# Binding an exposed strand edge on an aminoacyl-tRNA deacylase

An exposed β-strand edge offers backbone hydrogen bonds, but water already satisfies them. A binder has to replace that water and also suit the neighbouring side chains, which at this site are a mixture of acidic, aromatic and aliphatic groups. The target was an aminoacyl-tRNA deacylase from Bacillota, and the starting design was a 76-residue minibinder.

Target sequence: MEFCSNNPLRAIAQLDEKSIGYELIYTPEPILSVKDGVRILAIEAGQTAPTLILNSDSGFYAAIVSGARGKLDFKLLAKLLGCQRVELATKKDVQATIGFTPGQVPLTGHGLPCILDQMLLKYDFVYGGTGQGAVTLKIKPQALYAVNRVIAELHC

Starting binder: EESEIPRAFLEALKKDKPTLRIHSTADFDVDFSFVPKGDSSADAPYDQFRKLFRQAKDPESRAELIREIARAFAAQ

Backbone model:
Amino acid sequence: MEFCSNNPLRAIAQLDEKSIGYELIYTPEPILSVKDGVRILAIEAGQTAPTLILNSDSGFYAAIVSGARGKLDFKLLAKLLGCQRVELATKKDVQATIGFTPGQVPLTGHGLPCILDQMLLKYDFVYGGTGQGAVTLKIKPQALYAVNRVIAELHC
Amino acid sequence: EESEIPRAFLEALKKDKPTLRIHSTADFDVDFSFVPKGDSSADAPYDQFRKLFRQAKDPESRAELIREIARAFAAQ
């Protein structure tokens, strides 16, 4: 899987190769949060799919989470992952580990094992990062399994 | 690389700063859309580029056009 932080050519080529329908949405105002996505794209918070980086005693994970989920239950996440402790990675850790800024983490291509929030699956489309805030990726939530190594799911 | 993005389109992007959507379906049917102003003179650069984009016959040509759009947005 190839990643492209400011060159969507690689991400698009991968999606096209896998025959995955998608939309790239270029907006003049960057989308850096769930709130931005709701306002700028006129979508439900639940359709936003921020990717949160988790720091644990077993390493880093990418959690693709519905914007409607609310606060993460880190004790539940630790149990899910079979580790003792999970917390949100710091901005410094995210930048050092995968080279992205929180709020801009791409839906795919970060190279981390993924946890997928099942709340996203009720929507026809979800909206997430591409590595830069001016460009949003819209795809069917089921496609996230095809472009990521999903190792666990957050249940409703 | 056979296509070059029209200068009029790039100038329109810089001037208008529009929301653009580039989408592809599972059948590799790719389209480009924007919110039209309803003025044919103001919309012409976008319509011209959309026509060029739809005429690109292969994924590599389309990906190059998409990359050029991404560069134009990054330069803003």

All structures and changes in binding described here were computed, and none was measured at the bench.

At the start, the binder's first strand paired with the target's edge: Leu20, Ile22 and Ser24 formed backbone hydrogen bonds with target Tyr26, Leu24 and Tyr22, respectively. The binder's third helix lay alongside, against target Leu9, Leu24, Tyr26 and Thr27. Each variant was made from, and compared with, the best design so far, called the incumbent. Residues belong to the binder unless marked as the target's.

## The paired strand and its surroundings

The first variant combined Ile22 to Tyr, Ser24 to Asp, Phe28 to Ile and Ile69 to Thr. Ile22 and Ile69 had rested against target Tyr26, Ser24 against target Tyr22, and Phe28 against target Asp16. It ranked lower than the start and could not be placed reliably on the target. A carboxylate near target Asp16 may have been repelled, though any of the mutations could have contributed.

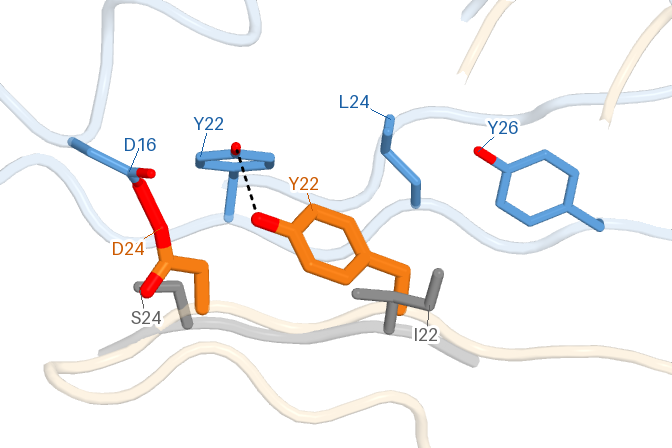
Ile22 to Tyr and Ser24 to Asp, with old side chains in gray, new ones in orange, and target Asp16, Tyr22, Leu24 and Tyr26 in blue. Each close-up shows one of several predicted models, with close polar atoms joined by dashes; the text goes by what most predictions agree on, which may be fewer bonds.

Ser24 to Ala and Phe28 to Leu revisited the contacts with target Tyr22 and Asp16, together with Lys17 to Arg and Glu64 to Ile. Lys17 had grazed target Pro28, while Glu64 had no lasting partner. This set was expected to reduce affinity. Its binding geometry was uncertain, so the contacts offered no explanation.

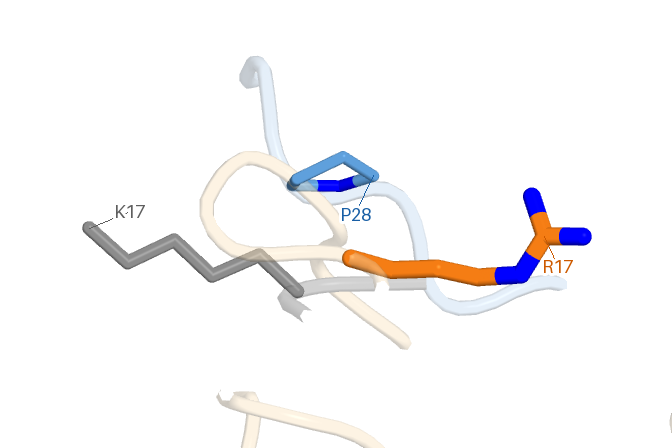
Lys17 to Arg beside target Pro28, overlaid on the incumbent's pose.

Ser24 to Lys, opposite target Tyr22, was paired with Ala70 to Ser, at a helix position that had only brushed target Tyr26. The variant ranked higher and became the incumbent. Lys24 kept the backbone hydrogen bond and reached target Asp16 to form a salt bridge, while Ser70 made a hydrogen bond involving the backbone with target Gln132. A long, positive side chain plausibly suited the nearby acid, although the two mutations were not separated.

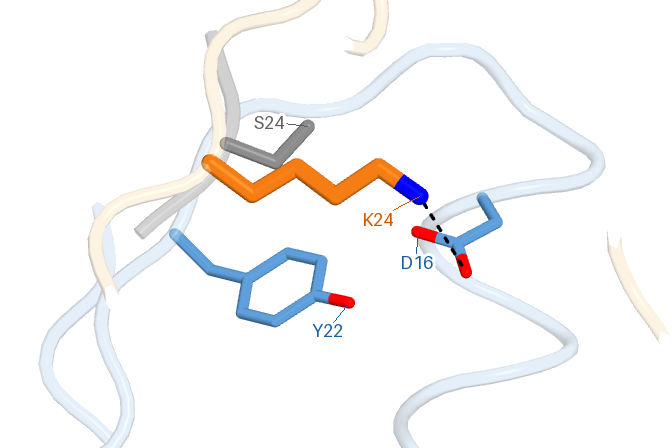
Ser24 to Lys with target Asp16 and Tyr22.

## Around target Tyr26 and Leu9

Leu20 to His and Phe73 to Ile altered side chains that both lay against target Tyr26. The result was expected to be a far weaker binder, and it had no dependable placement. A more polar residue on the strand and a smaller one on the helix may have covered the tyrosine ring less well.

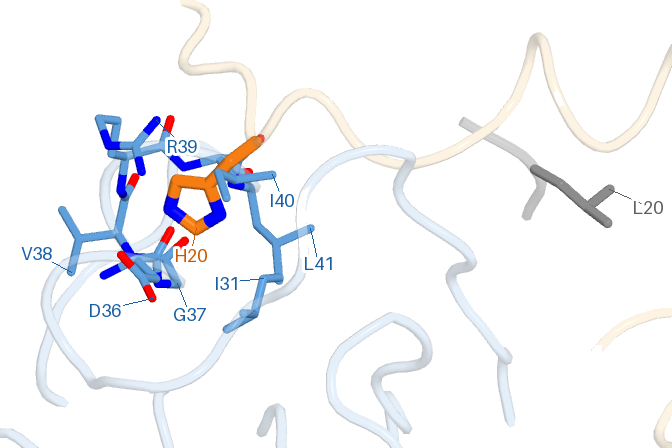
Leu20 to His, overlaid on the incumbent's pose, with target Ile31 and Asp36 through Leu41.

Ile66 to Ser and Arg67 to Asn shortened helix residues that had touched target Leu9. Predicted affinity was essentially unchanged, and the incumbent stayed. Ser66 only skimmed target Tyr26 and Asn67 made no consistent contact, which suggested that this packing contributed little in that design.

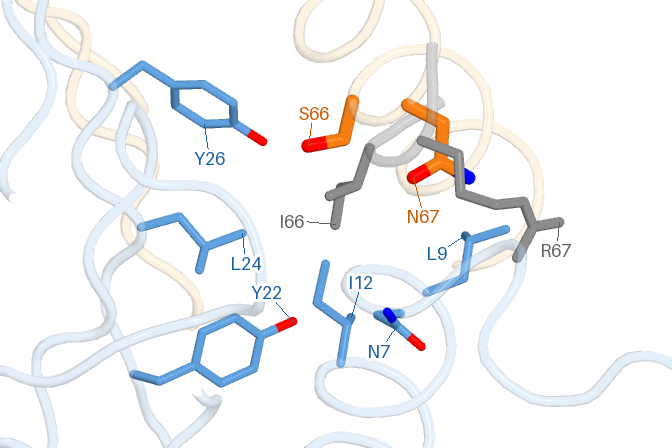
Ile66 to Ser and Arg67 to Asn, with target residues including Leu9, Ile12, Leu24 and Tyr26.

## The acidic patches and neighbouring loops

Another variant carried Lys17 to Pro, Arg21 to Gly, Ala26 to Ser and Phe28 to Tyr. Arg21 had formed a salt bridge with target Glu23 and leaned on target Ile25, and Phe28 had met target Asp16. Lys17 had lightly touched target Pro28, as Ala26 had target Ser19, Ile20 and Gly21. The design ranked far lower, with no well-defined complex. Glycine removes the charge and favors strands poorly, making it a likely but unproven contributor.

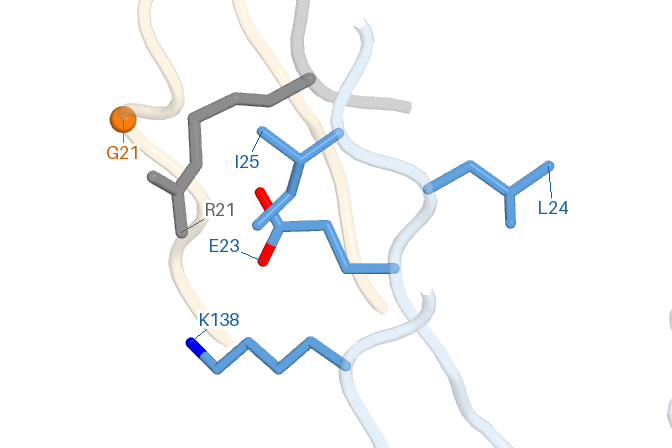
Arg21 to Gly, overlaid on the incumbent's pose, with target Glu23, Leu24, Ile25 and Lys138.

On the helix, Ala63 to Arg replaced a residue at the fringe of target Leu9, and Phe73 to Tyr added a hydroxyl to the ring beside target Tyr26. The pair was expected to enhance affinity and was carried forward. Arg63 stretched across target Leu9, Ile12 and Ala13 and formed a salt bridge with target Asp16. Tyr73 touched target Tyr26 and Thr27, and Ile66 gained contact with target Leu24. Broader coverage by the helix probably helped, but neither mutation could be credited alone.

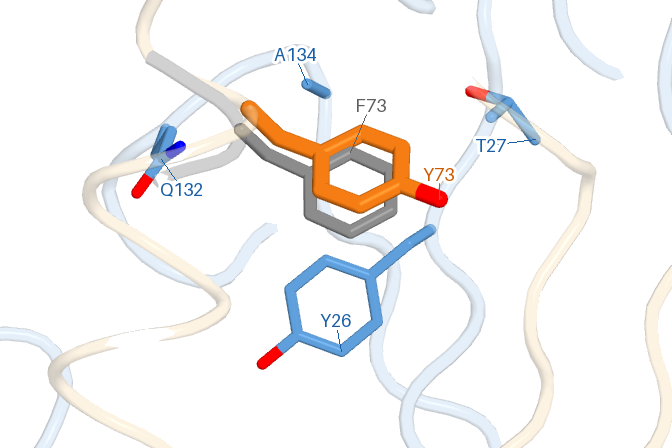
Phe73 to Tyr with target Tyr26, Thr27, Gln132 and Ala134.

Leu20 to Ser and Arg21 to Gln changed adjacent strand residues, the first lying against target Tyr26 and the second against target Glu23 and Ile25. A large drop in affinity was predicted, and the binder's position became uncertain. Giving up both nonpolar cover and a salt bridge may have left the strand pairing poorly supported.

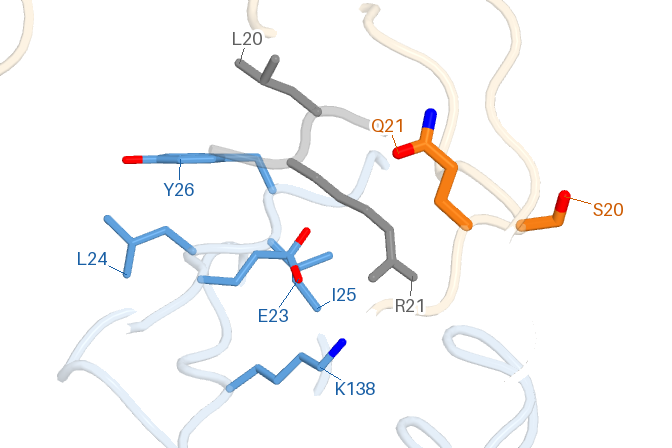
Leu20 to Ser and Arg21 to Gln, overlaid on the incumbent's pose, with target Glu23 through Tyr26 and Lys138.

In the loop before the strand, Lys17 to Met came with Pro18 to Glu. Lys17 had by then settled against target Pro28, and Pro18 had glancing contacts with target Tyr26 and Pro28. This variant ranked much lower and yielded no trustworthy arrangement. Such modest contacts did not explain so large an effect, though the rigid proline may have shaped the entry into the strand.

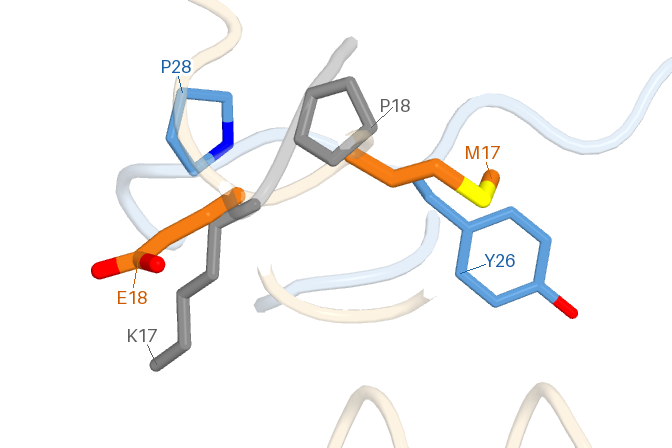
Lys17 to Met and Pro18 to Glu near target Tyr26 and Pro28, overlaid on the incumbent's pose.

Arg21 to Glu and Lys24 to Leu replaced the strand's salt-bridge partners for target Glu23 and Asp16. Together they were expected to reduce affinity sharply. No reliable complex emerged, but neither new side chain could make those bridges, and Glu21 would probably have faced a like charge.

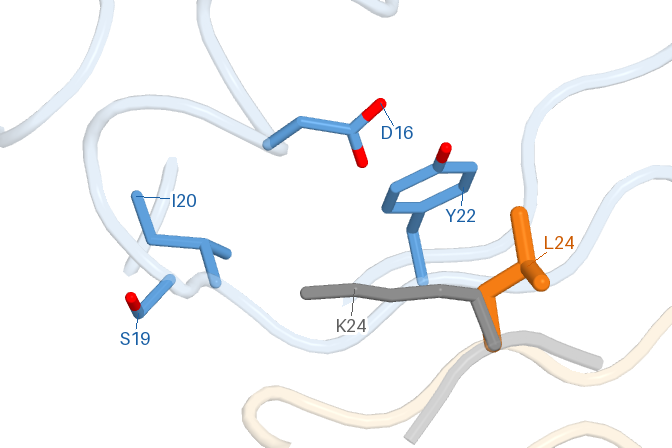
Lys24 to Leu with target Asp16, Ser19, Ile20 and Tyr22.

Lys17 to Tyr altered the contact with target Pro28, while Ile22 to Met changed the residue that paired with target Leu24 and touched target Tyr26. A much weaker binder was predicted, with its placement unresolved. The β-branched isoleucine may have supported the strand better than flexible methionine, although the loop mutation could also have been responsible.

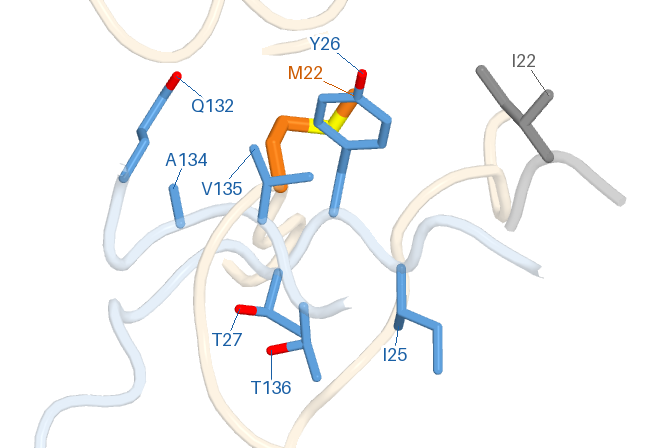
Ile22 to Met, overlaid on the incumbent's pose, with target residues including Ile25, Tyr26, Thr27 and Val135.

## The helix face and the ends of the strand

Leu20 to Glu, Lys24 to Glu, Arg67 to Gln and Ser70 to Arg were made together. Leu20 had touched target Tyr26, Lys24 had bridged to target Asp16, and Arg67 had lain against target Leu9. Ser70 had hydrogen-bonded to target Tyr26 and Gln132. The variant ranked far below the incumbent and lacked a clear binding mode. Repulsion at position 24, lost packing at 20 and crowding at 70 were all plausible causes.

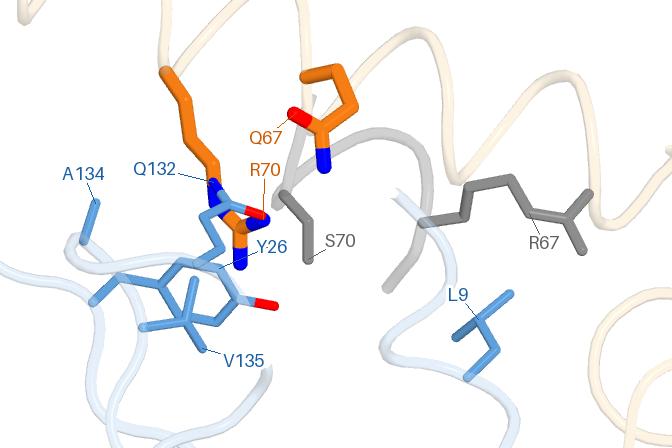
Ser70 to Arg and Arg67 to Gln, overlaid on the incumbent's pose, with target Leu9, Tyr26, Gln132, Ala134 and Val135.

Ala26 to Pro and Phe28 to Arg, at positions then without stable target contacts, accompanied Arg63 to Leu and Ser70 to Ala. Arg63 had spanned the target's helix from Leu9 to Asp16, and Ser70 had bonded to target Tyr26 and Gln132. The combination was expected to be a stronger binder and became the incumbent. Pro26 met target Gly21 and Ala70 rested on target Tyr26, but Arg28 and Leu63 had no regular partners. Lys17, Ile66 and Arg67 also lost their packing against target Pro28, Leu24 and Leu9, respectively. The contacts therefore explained the gain poorly; one possibility was that proline stiffened the loop after the strand.

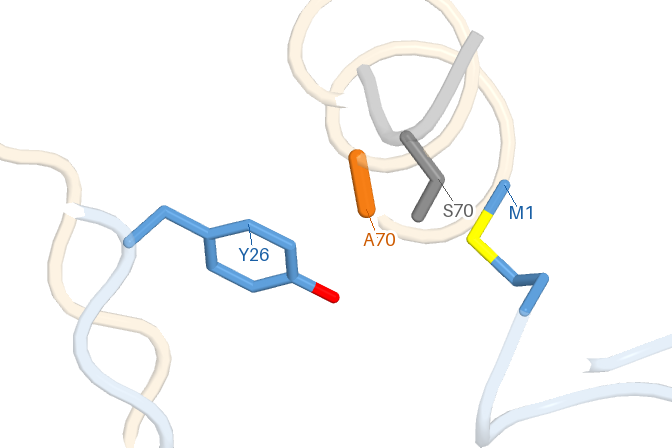
Ser70 to Ala with target Met1 and Tyr26, the previous binder overlaid on the new pose.

Leu20 to Glu, beside target Tyr26, was then combined with Arg67 to Val, at a position no longer engaging the target. Predicted affinity fell steeply, and no convincing complex formed. Suspicion fell mainly on the glutamate, since every variant with a polar residue at position 20 had ranked far lower, though valine also suits helices poorly.

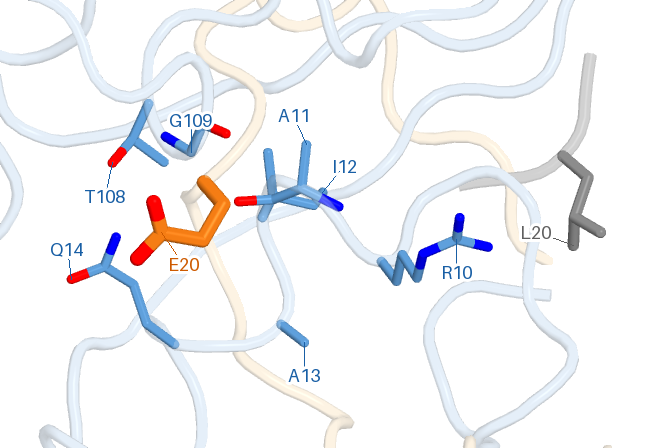
Leu20 to Glu, overlaid on the incumbent's pose, with target Arg10 through Gln14, Thr108 and Gly109.

## Side chains flanking the strand pair

Lys17 to Gln changed a faint contact with target Pro28, and Leu20 to Val shortened the side chain against target Tyr26. This variant ranked lower. Gln17 settled onto target Pro28, while Val20 kept the backbone hydrogen bond to target Tyr26 but lost the packing. Position 20 thus seemed to need reach as well as nonpolar character.

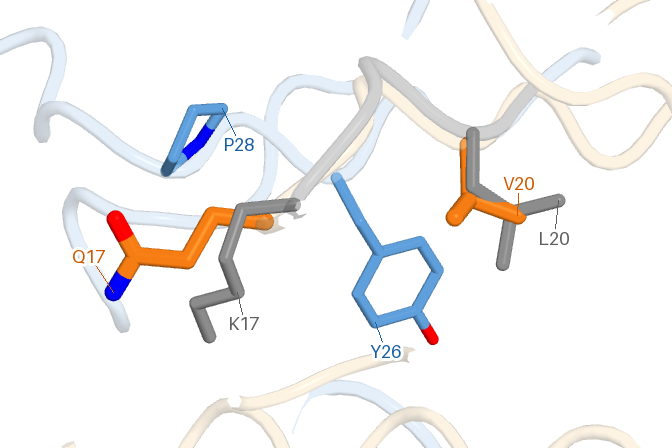
Leu20 to Val and Lys17 to Gln with target Tyr26 and Pro28.

Arg21 to Trp replaced the partner of target Glu23 and Ile25, and Glu68 to Thr changed a residue with no sustained target contact. The mutations were expected to reduce affinity. Trp21 still touched both target residues but could not form the salt bridge. Arginine's attraction to target Glu23 apparently outweighed any cost of sitting near the positive target Lys138.

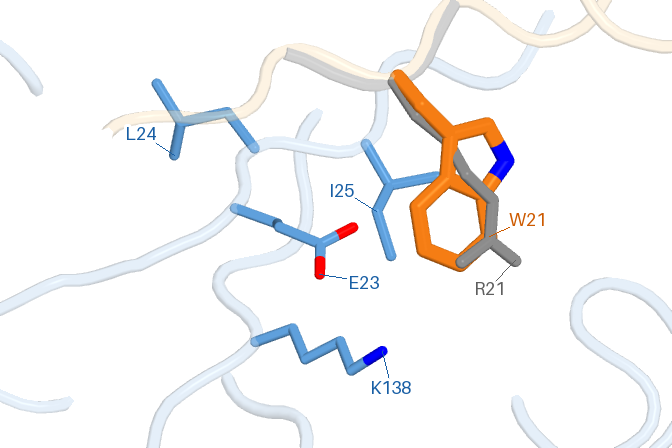
Arg21 to Trp with target Glu23, Leu24, Ile25 and Lys138.

Arg62 to Tyr, at a helix position without a steady partner, came with Ala70 to Ser, where alanine had rested on target Tyr26. The variant ranked higher, and both mutations were kept. Tyr62 hydrogen-bonded to target Tyr22, while Ser70 touched target Pro8 and regained its hydrogen bonds to target Tyr26 and Gln132. Lys17, Leu63 and Ile66 picked up contacts with target Pro28, Ile12 and Leu9, respectively. The hydroxyls may have helped seat the helix, but serine's own share was uncertain, because an earlier improvement had included its removal.

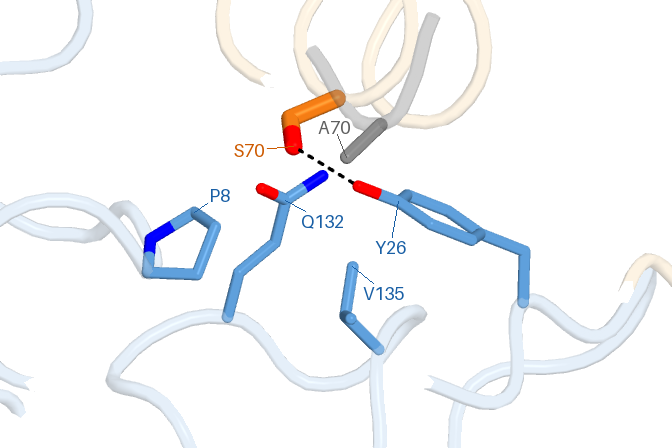
Ala70 to Ser with target Pro8, Tyr26, Gln132 and Val135, the previous binder overlaid on the new pose.

## The whole interface

That variant was the best overall, ranking far higher than the start with a confidently predicted interface. Its net mutations were Ser24 to Lys, Ala26 to Pro, Phe28 to Arg, Arg62 to Tyr, Ala63 to Leu, Ala70 to Ser and Phe73 to Tyr.

Final binder: EESEIPRAFLEALKKDKPTLRIHKTPDRDVDFSFVPKGDSSADAPYDQFRKLFRQAKDPESYLELIREISRAYAAQ

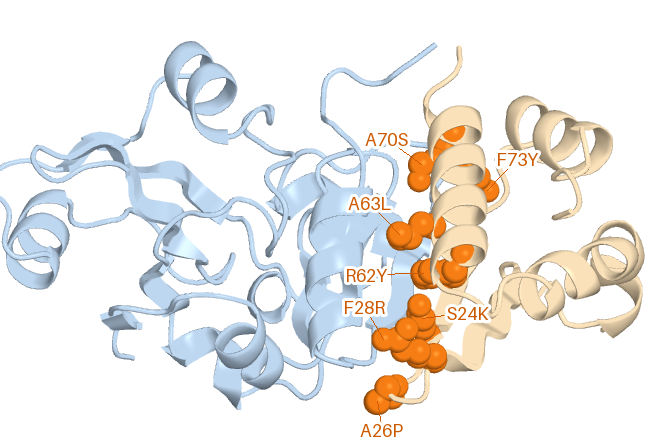
The final complex, with the target in pale blue, the binder in pale orange and side chains that differ from the start as orange spheres.

Since every variant carried several mutations, the preferences at single positions remained inferences. The predictions favored a strand paired through binder positions 20, 22 and 24, with leucine at 20 and isoleucine at 22 covering target Tyr26. They also favored long, positive side chains at 21 and 24, facing target Glu23 and Asp16, and the best design had prolines at 18 and 26 in the flanking loops.

On the helix, the favored arrangement surrounded target Tyr26 with Ile69, a small residue at 70 and an aromatic ring at 73, while Tyr62 offered a hydrogen bond to target Tyr22. Positions 63, 66 and 67, facing target Leu9 and Ile12, appeared more tolerant. The predictions argued against acidic residues at 20, 21 or 24, a polar or shorter side chain at 20, and loss of the positive charge at 21.